Biochemist: Which surface does this 90-residue minibinder cover on its target, a bacterial DUF4258 domain-containing protein?

The target sequence is: MLGSRGDNKPEVIEMVISKPAHTEMQSDGRVRKWAEIREEGKYLRVILLSDGETVHNAFFDRDFKKEV

The starting binder is: MKSERELYLELVNRFIRRIEEGYRRGEISRETAEELLDIMSEFLKDLGFADYYPLDLEDIFREKARFAEEINPRYGRIFRELYREIIESQ

Structural biologist: The binder's second and third helices, with the loop between them, cover a partly hydrophobic patch at target Pro10, Val12, Ile13 and Leu44, a strand from His56 to Phe60, and the basic pair Lys42 and Arg62. Every structure and every effect on binding here is a computer prediction, not a measurement. Each mutant is compared with the parent, the best design so far.

Biochemist: Binder Leu55, in the loop, rests against target Asn57. Does Leu55→Tyr improve binding, or is it a liability?

Structural biologist: It's a predicted liability. The mutant has no reliable placement on the target, so its contacts are unknown. The ring may fit poorly beside the strand.

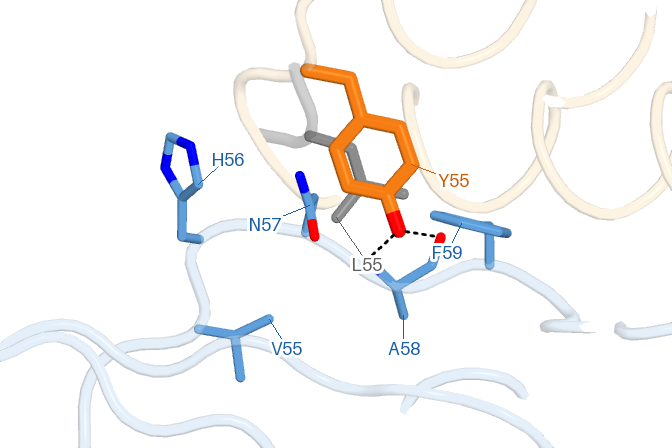
Leu55→Tyr, with the old side chain gray, the new one orange and target Val55 through Phe59 blue. Throughout, dashed lines are the polar contacts of just the one model drawn; the discussion ignores those that don't recur across predictions.

Biochemist: In the binder's second helix, Glu42 touches target Phe60 and forms salt bridges with Lys42 and Arg62, while binder Asp51 has no steady partner. Is Glu42→Leu/Asp51→Leu better, worse or a tie?

Structural biologist: Worse, as modelled, with no dependable complex. Losing the acid beside the basic pair is a plausible cause, though the mutations aren't separated.

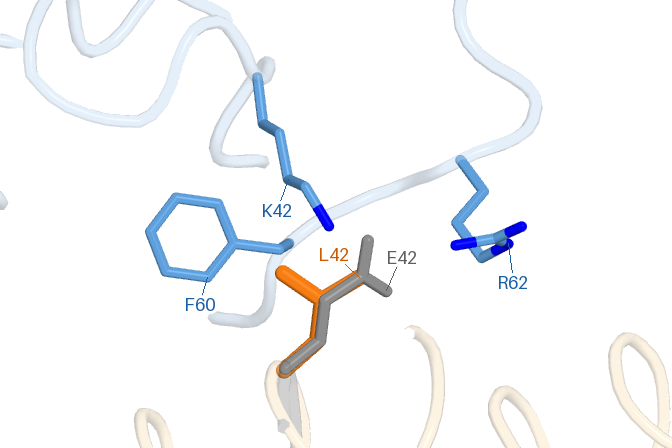
Glu42→Leu, overlaid on the parent's pose, with target Lys42, Phe60 and Arg62.

Biochemist: How would Glu42→Ala alone, at that same salt-bridging position, change engagement with the target?

Structural biologist: It weakens predicted engagement and leaves the docking uncertain. Alanine is unlikely to crowd anything, which points to the missing carboxylate.

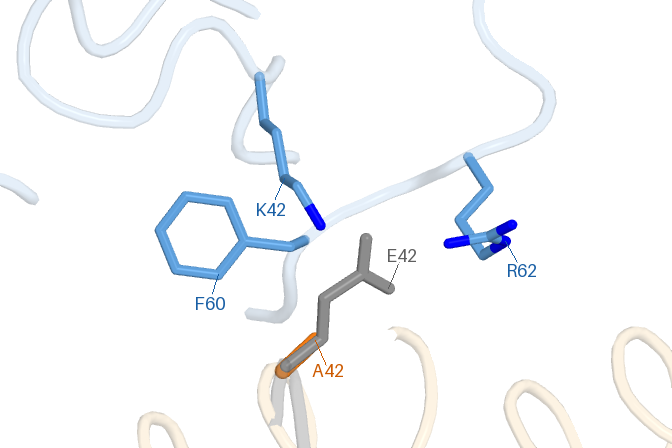
Glu42→Ala, laid onto the parent's pose, beside target Lys42, Phe60 and Arg62.

Biochemist: Glu42→Trp/Leu55→His replaces both that acid and the leucine against target Asn57. Does it help or hurt?

Structural biologist: It's expected to hurt, and no trustworthy arrangement emerges. Tryptophan cannot form salt bridges and histidine is more polar than leucine, so either could be responsible.

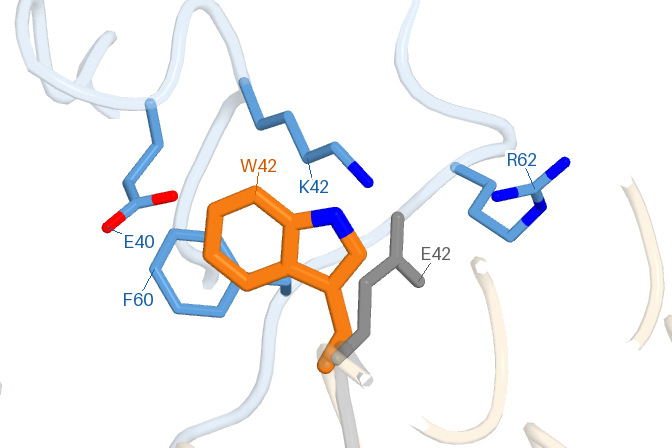
Glu42→Trp, superimposed on the parent's pose, with target Glu40, Lys42, Phe60 and Arg62.

Biochemist: Binder Asp38, in the second helix, also pairs with target Lys42 and Arg62. How would you tag Asp38→Trp: better, worse or tie?

Structural biologist: Worse, by prediction, with the binder's position unresolved. A bulky neutral ring presumably cannot replace the attraction to those positive charges.

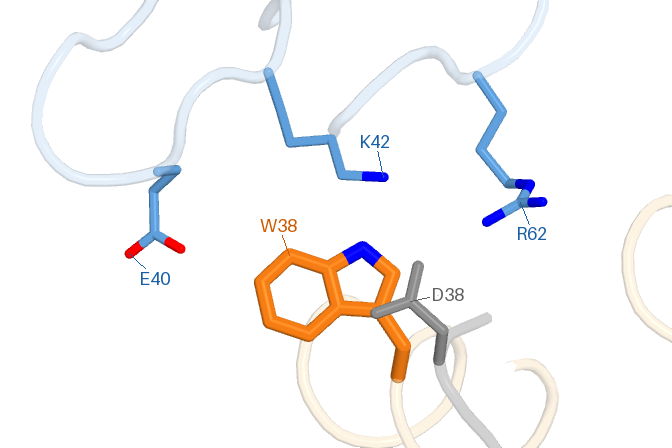
Asp38→Trp near target Glu40, Lys42 and Arg62.

Biochemist: Binder Tyr52 ends the second helix and leans on target Pro10. What does Tyr52→Arg do to engagement?

Structural biologist: Computed engagement is about unchanged, so the parent stays. Arginine still meets target Pro10, although binder Phe67 loses contact with target Phe59. Arginine's long hydrocarbon stem may stand in for the ring.

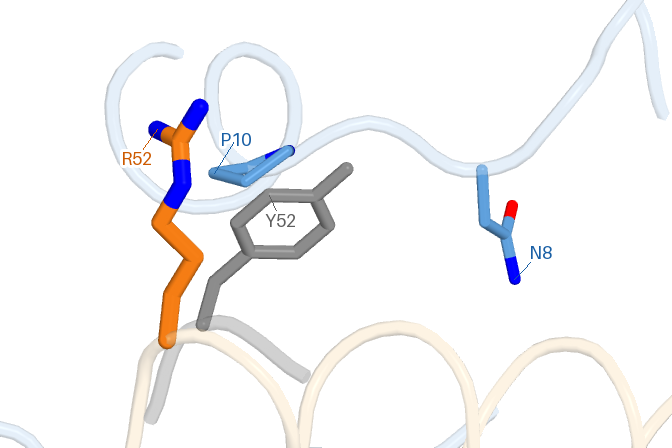
Tyr52→Arg with target Asn8 and Pro10.

Biochemist: Binder Phe49, in the second helix, nestles among target Asn8, Val12, Ile13 and Leu44. Binder Asp59, in the third, hydrogen-bonds to target Asn57. Is Phe49→Met/Asp59→Pro an improvement or a liability?

Structural biologist: A liability in the prediction, which settles on no clear binding mode. Methionine may cover the patch less well, and proline gives up a hydrogen-bonding side chain, but I can't divide the blame.

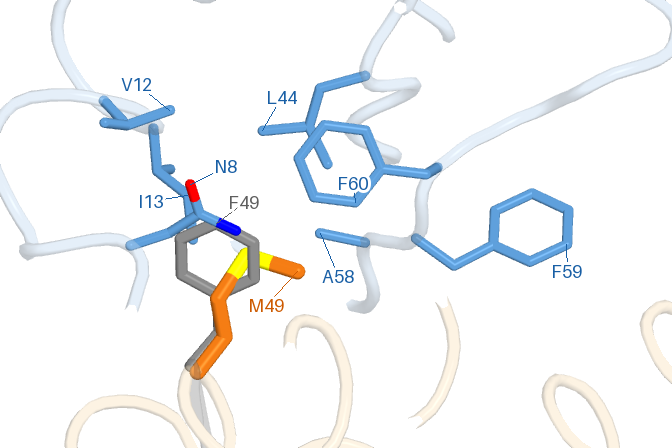
Phe49→Met among target residues including Asn8, Val12, Ile13 and Leu44.

Biochemist: Asp38→Lys reverses the binder charge facing target Lys42 and Arg62. Better, worse or level?

Structural biologist: It's computed to be worse. The geometry is too uncertain to read, but repulsion between positive side chains is a reasonable inference.

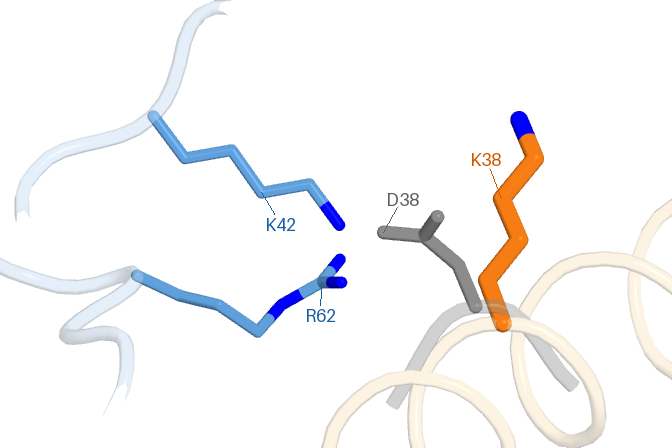
Asp38→Lys beside target Lys42 and Arg62.

Biochemist: Tyr53, in the binder's loop, lies against target Pro10, Ile13 and Val55. How would Tyr53→Lys alter engagement?

Structural biologist: It weakens modelled engagement, with no convincing fit. Those nonpolar partners probably suit a broad ring better than a flexible, charged chain.

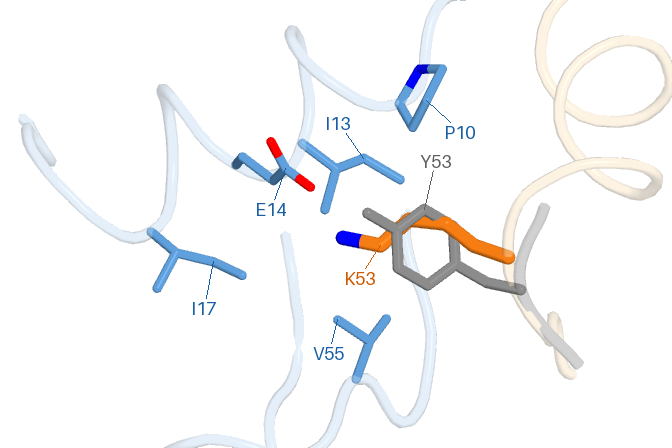
Tyr53→Lys, overlaid on the parent's pose, with target residues including Pro10, Ile13 and Val55.

Biochemist: Phe49→Asn/Ile60→Trp changes the binder's ring on the hydrophobic patch and a third-helix residue touching target Asn57 and Phe59. Does binding gain or suffer?

Structural biologist: It's predicted to suffer, and the new contacts can't be assigned. Asparagine may be too polar for the patch, or tryptophan too large against the strand.

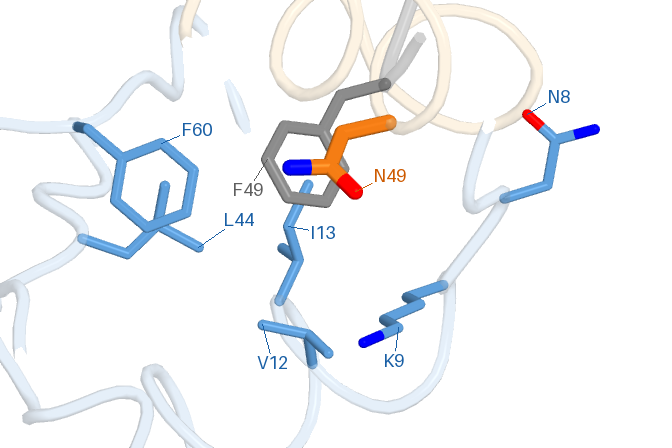
Phe49→Asn with target residues including Val12, Ile13, Leu44 and Phe60.

Biochemist: Asp38→Glu/Leu55→Ile keeps an acid by the target's basic pair and a hydrophobic residue by its Asn57. Better, worse or tie?

Structural biologist: Worse, as computed, with no secure placement. Reach or branching may matter at one or both positions, since the chemistry is preserved.

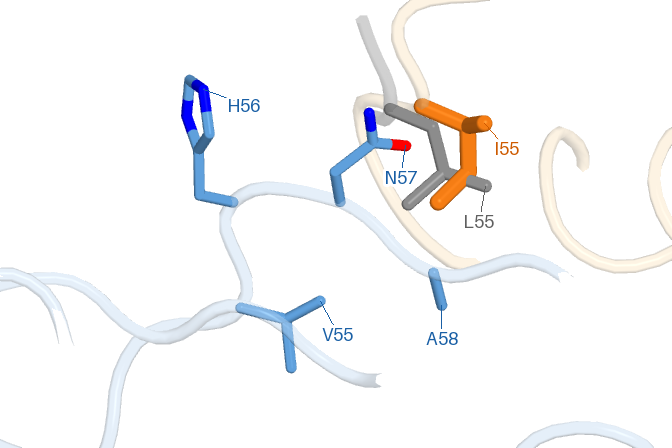
Leu55→Ile beside target Val55, His56, Asn57 and Ala58.

Biochemist: How does engagement respond to Asp38→Tyr/Ile60→Ala, replacing that bridging aspartate and the isoleucine against target Asn57 and Phe59?

Structural biologist: It's expected to weaken, and the complex is poorly defined. Lost charge, lost packing or both could account for it.

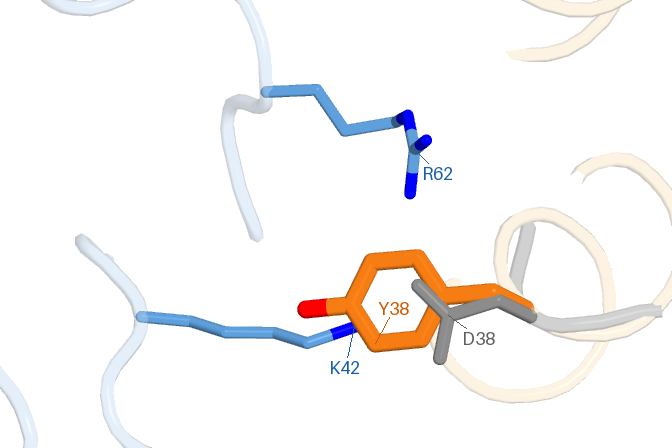
Asp38→Tyr, laid onto the parent's pose, with target Lys42 and Arg62.

Biochemist: Asp38→Thr puts a small polar residue opposite target Lys42 and Arg62. Is that a benefit or a liability?

Structural biologist: A predicted liability, again without a reliable orientation. Threonine is close to aspartate in size, which suggests that the negative charge matters.

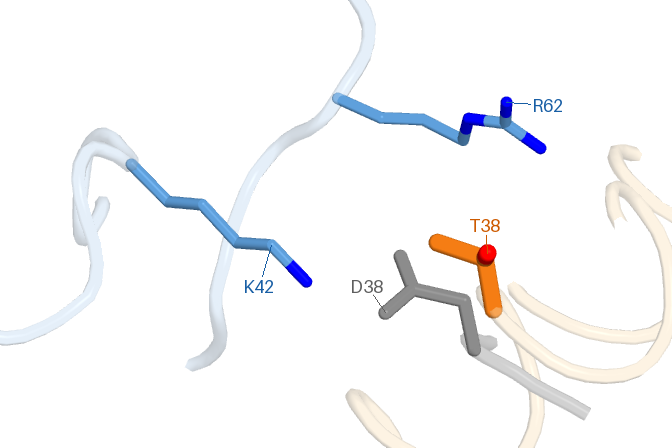
Asp38→Thr near target Lys42 and Arg62.

Biochemist: Glu42→Asp shortens the binder acid that touches target Lys42, Phe60 and Arg62. Which tag does it get?

Structural biologist: Better, by a large predicted margin, and it becomes the parent. Binder Asp42 keeps the salt bridge to target Lys42 and the contact with Phe60, but lets go of Arg62, which now pairs with binder Glu35. Binder Phe49 trades target Asn8 for Lys9, and binder Lys45 comes near the like-charged target Lys42. Perhaps the shorter acid lets the helix seat more comfortably while keeping its charge.

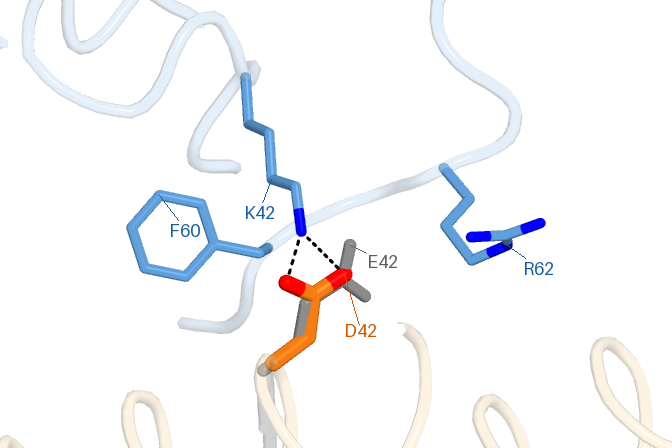
Glu42→Asp with target Lys42, Phe60 and Arg62.

Biochemist: In this parent, binder Leu55 still touches target Asn57. How would Leu55→Thr change engagement?

Structural biologist: It sharply weakens predicted engagement, leaving no credible docking. Since tyrosine also does poorly here, the site may need leucine's particular shape and nonpolar surface.

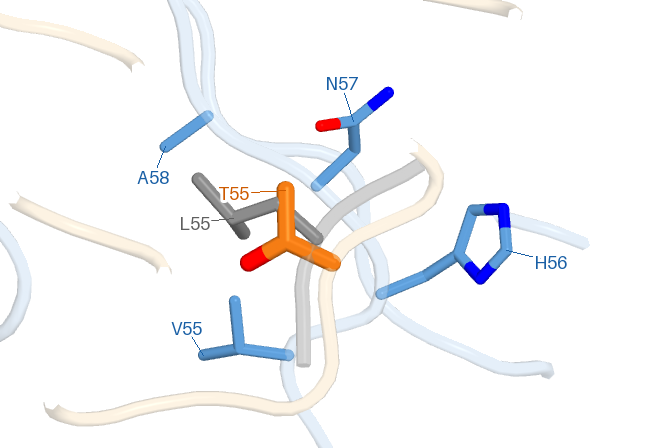
Leu55→Thr alongside target Val55 through Ala58.

Biochemist: Binder Phe67, in the third helix, now contacts target Phe59, Asp61, Arg62 and Asp63. Does Phe67→Tyr improve binding or impair it?

Structural biologist: It improves modelled binding and is carried forward. Tyrosine hydrogen-bonds to target Asp61 and the backbone of Arg62, and its packing narrows to Arg62. Binder Glu35 loses its salt bridge, and binder Glu63 approaches the like-charged target Asp63. The hydroxyl's bonds to this polar loop probably outweigh those costs.

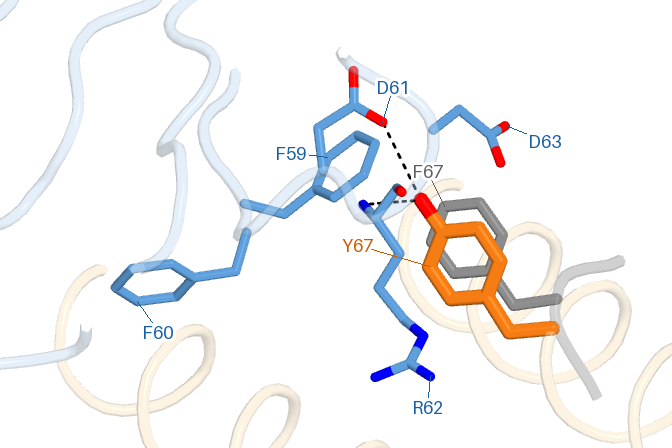
Phe67→Tyr beside target Phe59 through Asp63.

Biochemist: Binder Leu44, in the second helix, has no consistent target contact, and binder Asp59 hydrogen-bonds to target Asn57. Is Leu44→Arg/Asp59→Glu better, worse or tied?

Structural biologist: Better, by prediction, so both mutations enter the parent. Binder Glu59 hydrogen-bonds to target His56 as well as Asn57, while binder Arg44 finds no steady partner. Binder Glu35 regains target Arg62, binder Phe49 picks up target Asp7 and Asn8, and binder Tyr52 loses a contact with target Lys9. Glutamate's longer reach may help, but neither mutation is tested alone.

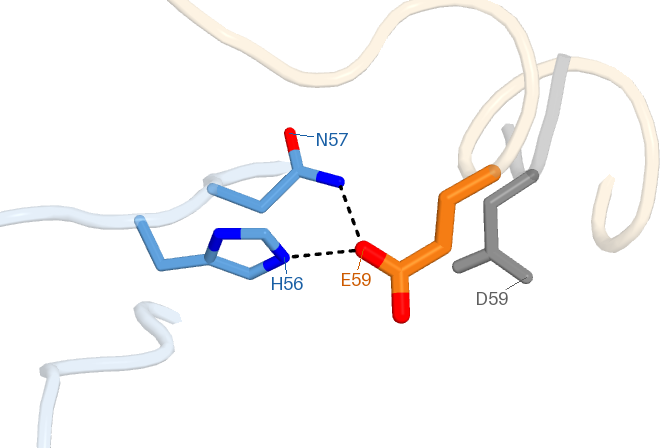
Asp59→Glu with target His56 and Asn57.

Biochemist: Binder Phe49 now sits against target Asp7, Asn8, Val12, Ile13 and Leu44. What would Phe49→Gln do to engagement?

Structural biologist: It greatly weakens computed engagement, and the binder can't be placed with confidence. A polar amide is probably a poor substitute for a ring on that hydrophobic surface.

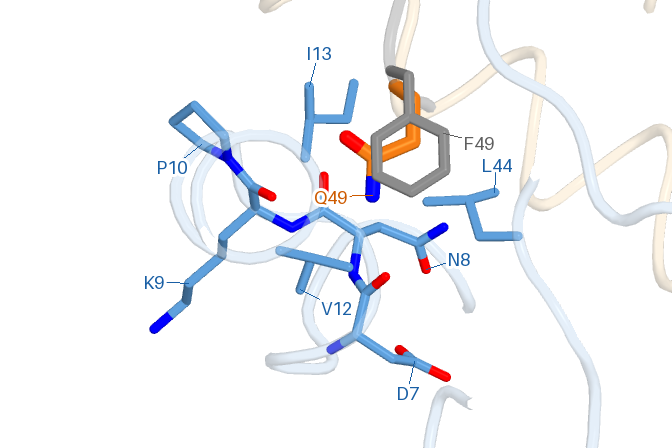
Phe49→Gln, superimposed on the parent's pose, with target residues including Asp7, Asn8, Val12, Ile13 and Leu44.

Biochemist: Which design ranks highest overall?

Structural biologist: The one carrying Glu42→Asp/Leu44→Arg/Asp59→Glu/Phe67→Tyr. It ranks far above the start, and its interface is predicted with confidence.

Its sequence is: MKSERELYLELVNRFIRRIEEGYRRGEISRETAEELLDIMSDFRKDLGFADYYPLDLEEIFREKARYAEEINPRYGRIFRELYREIIESQ

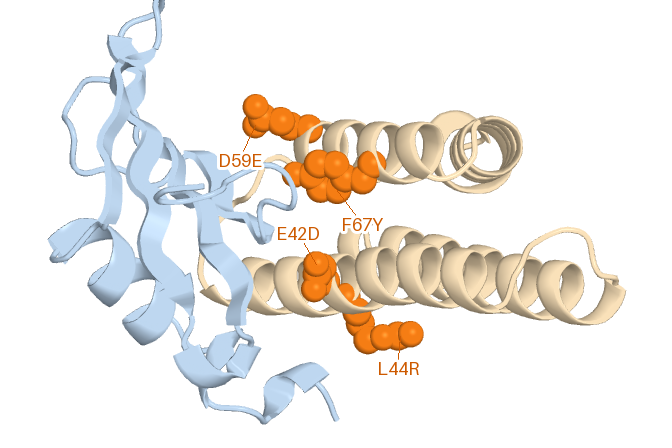
The final complex, with the target pale blue, the binder pale orange and side chains that differ from the start as orange spheres.

Biochemist: So what does this target want from a binder?

Structural biologist: The predictions favor short acids at binder positions 38 and 42, facing the target's basic pair. They favor binder Phe49 and Tyr53 over the hydrophobic patch, and binder Leu55 against the strand. At binder position 67, they prefer a tyrosine that can hydrogen-bond to the target's loop. Binder Glu59 and Arg44 are supported only as a pair, while position 52 accepts either tyrosine or arginine.

They argue against removing either acid's charge, putting glutamine at binder position 49 or lysine at 53, and exchanging Leu55 for a bulkier or more polar residue. Binder Ile60 changes only alongside other mutations, so keeping it is a cautious choice rather than a demonstrated need.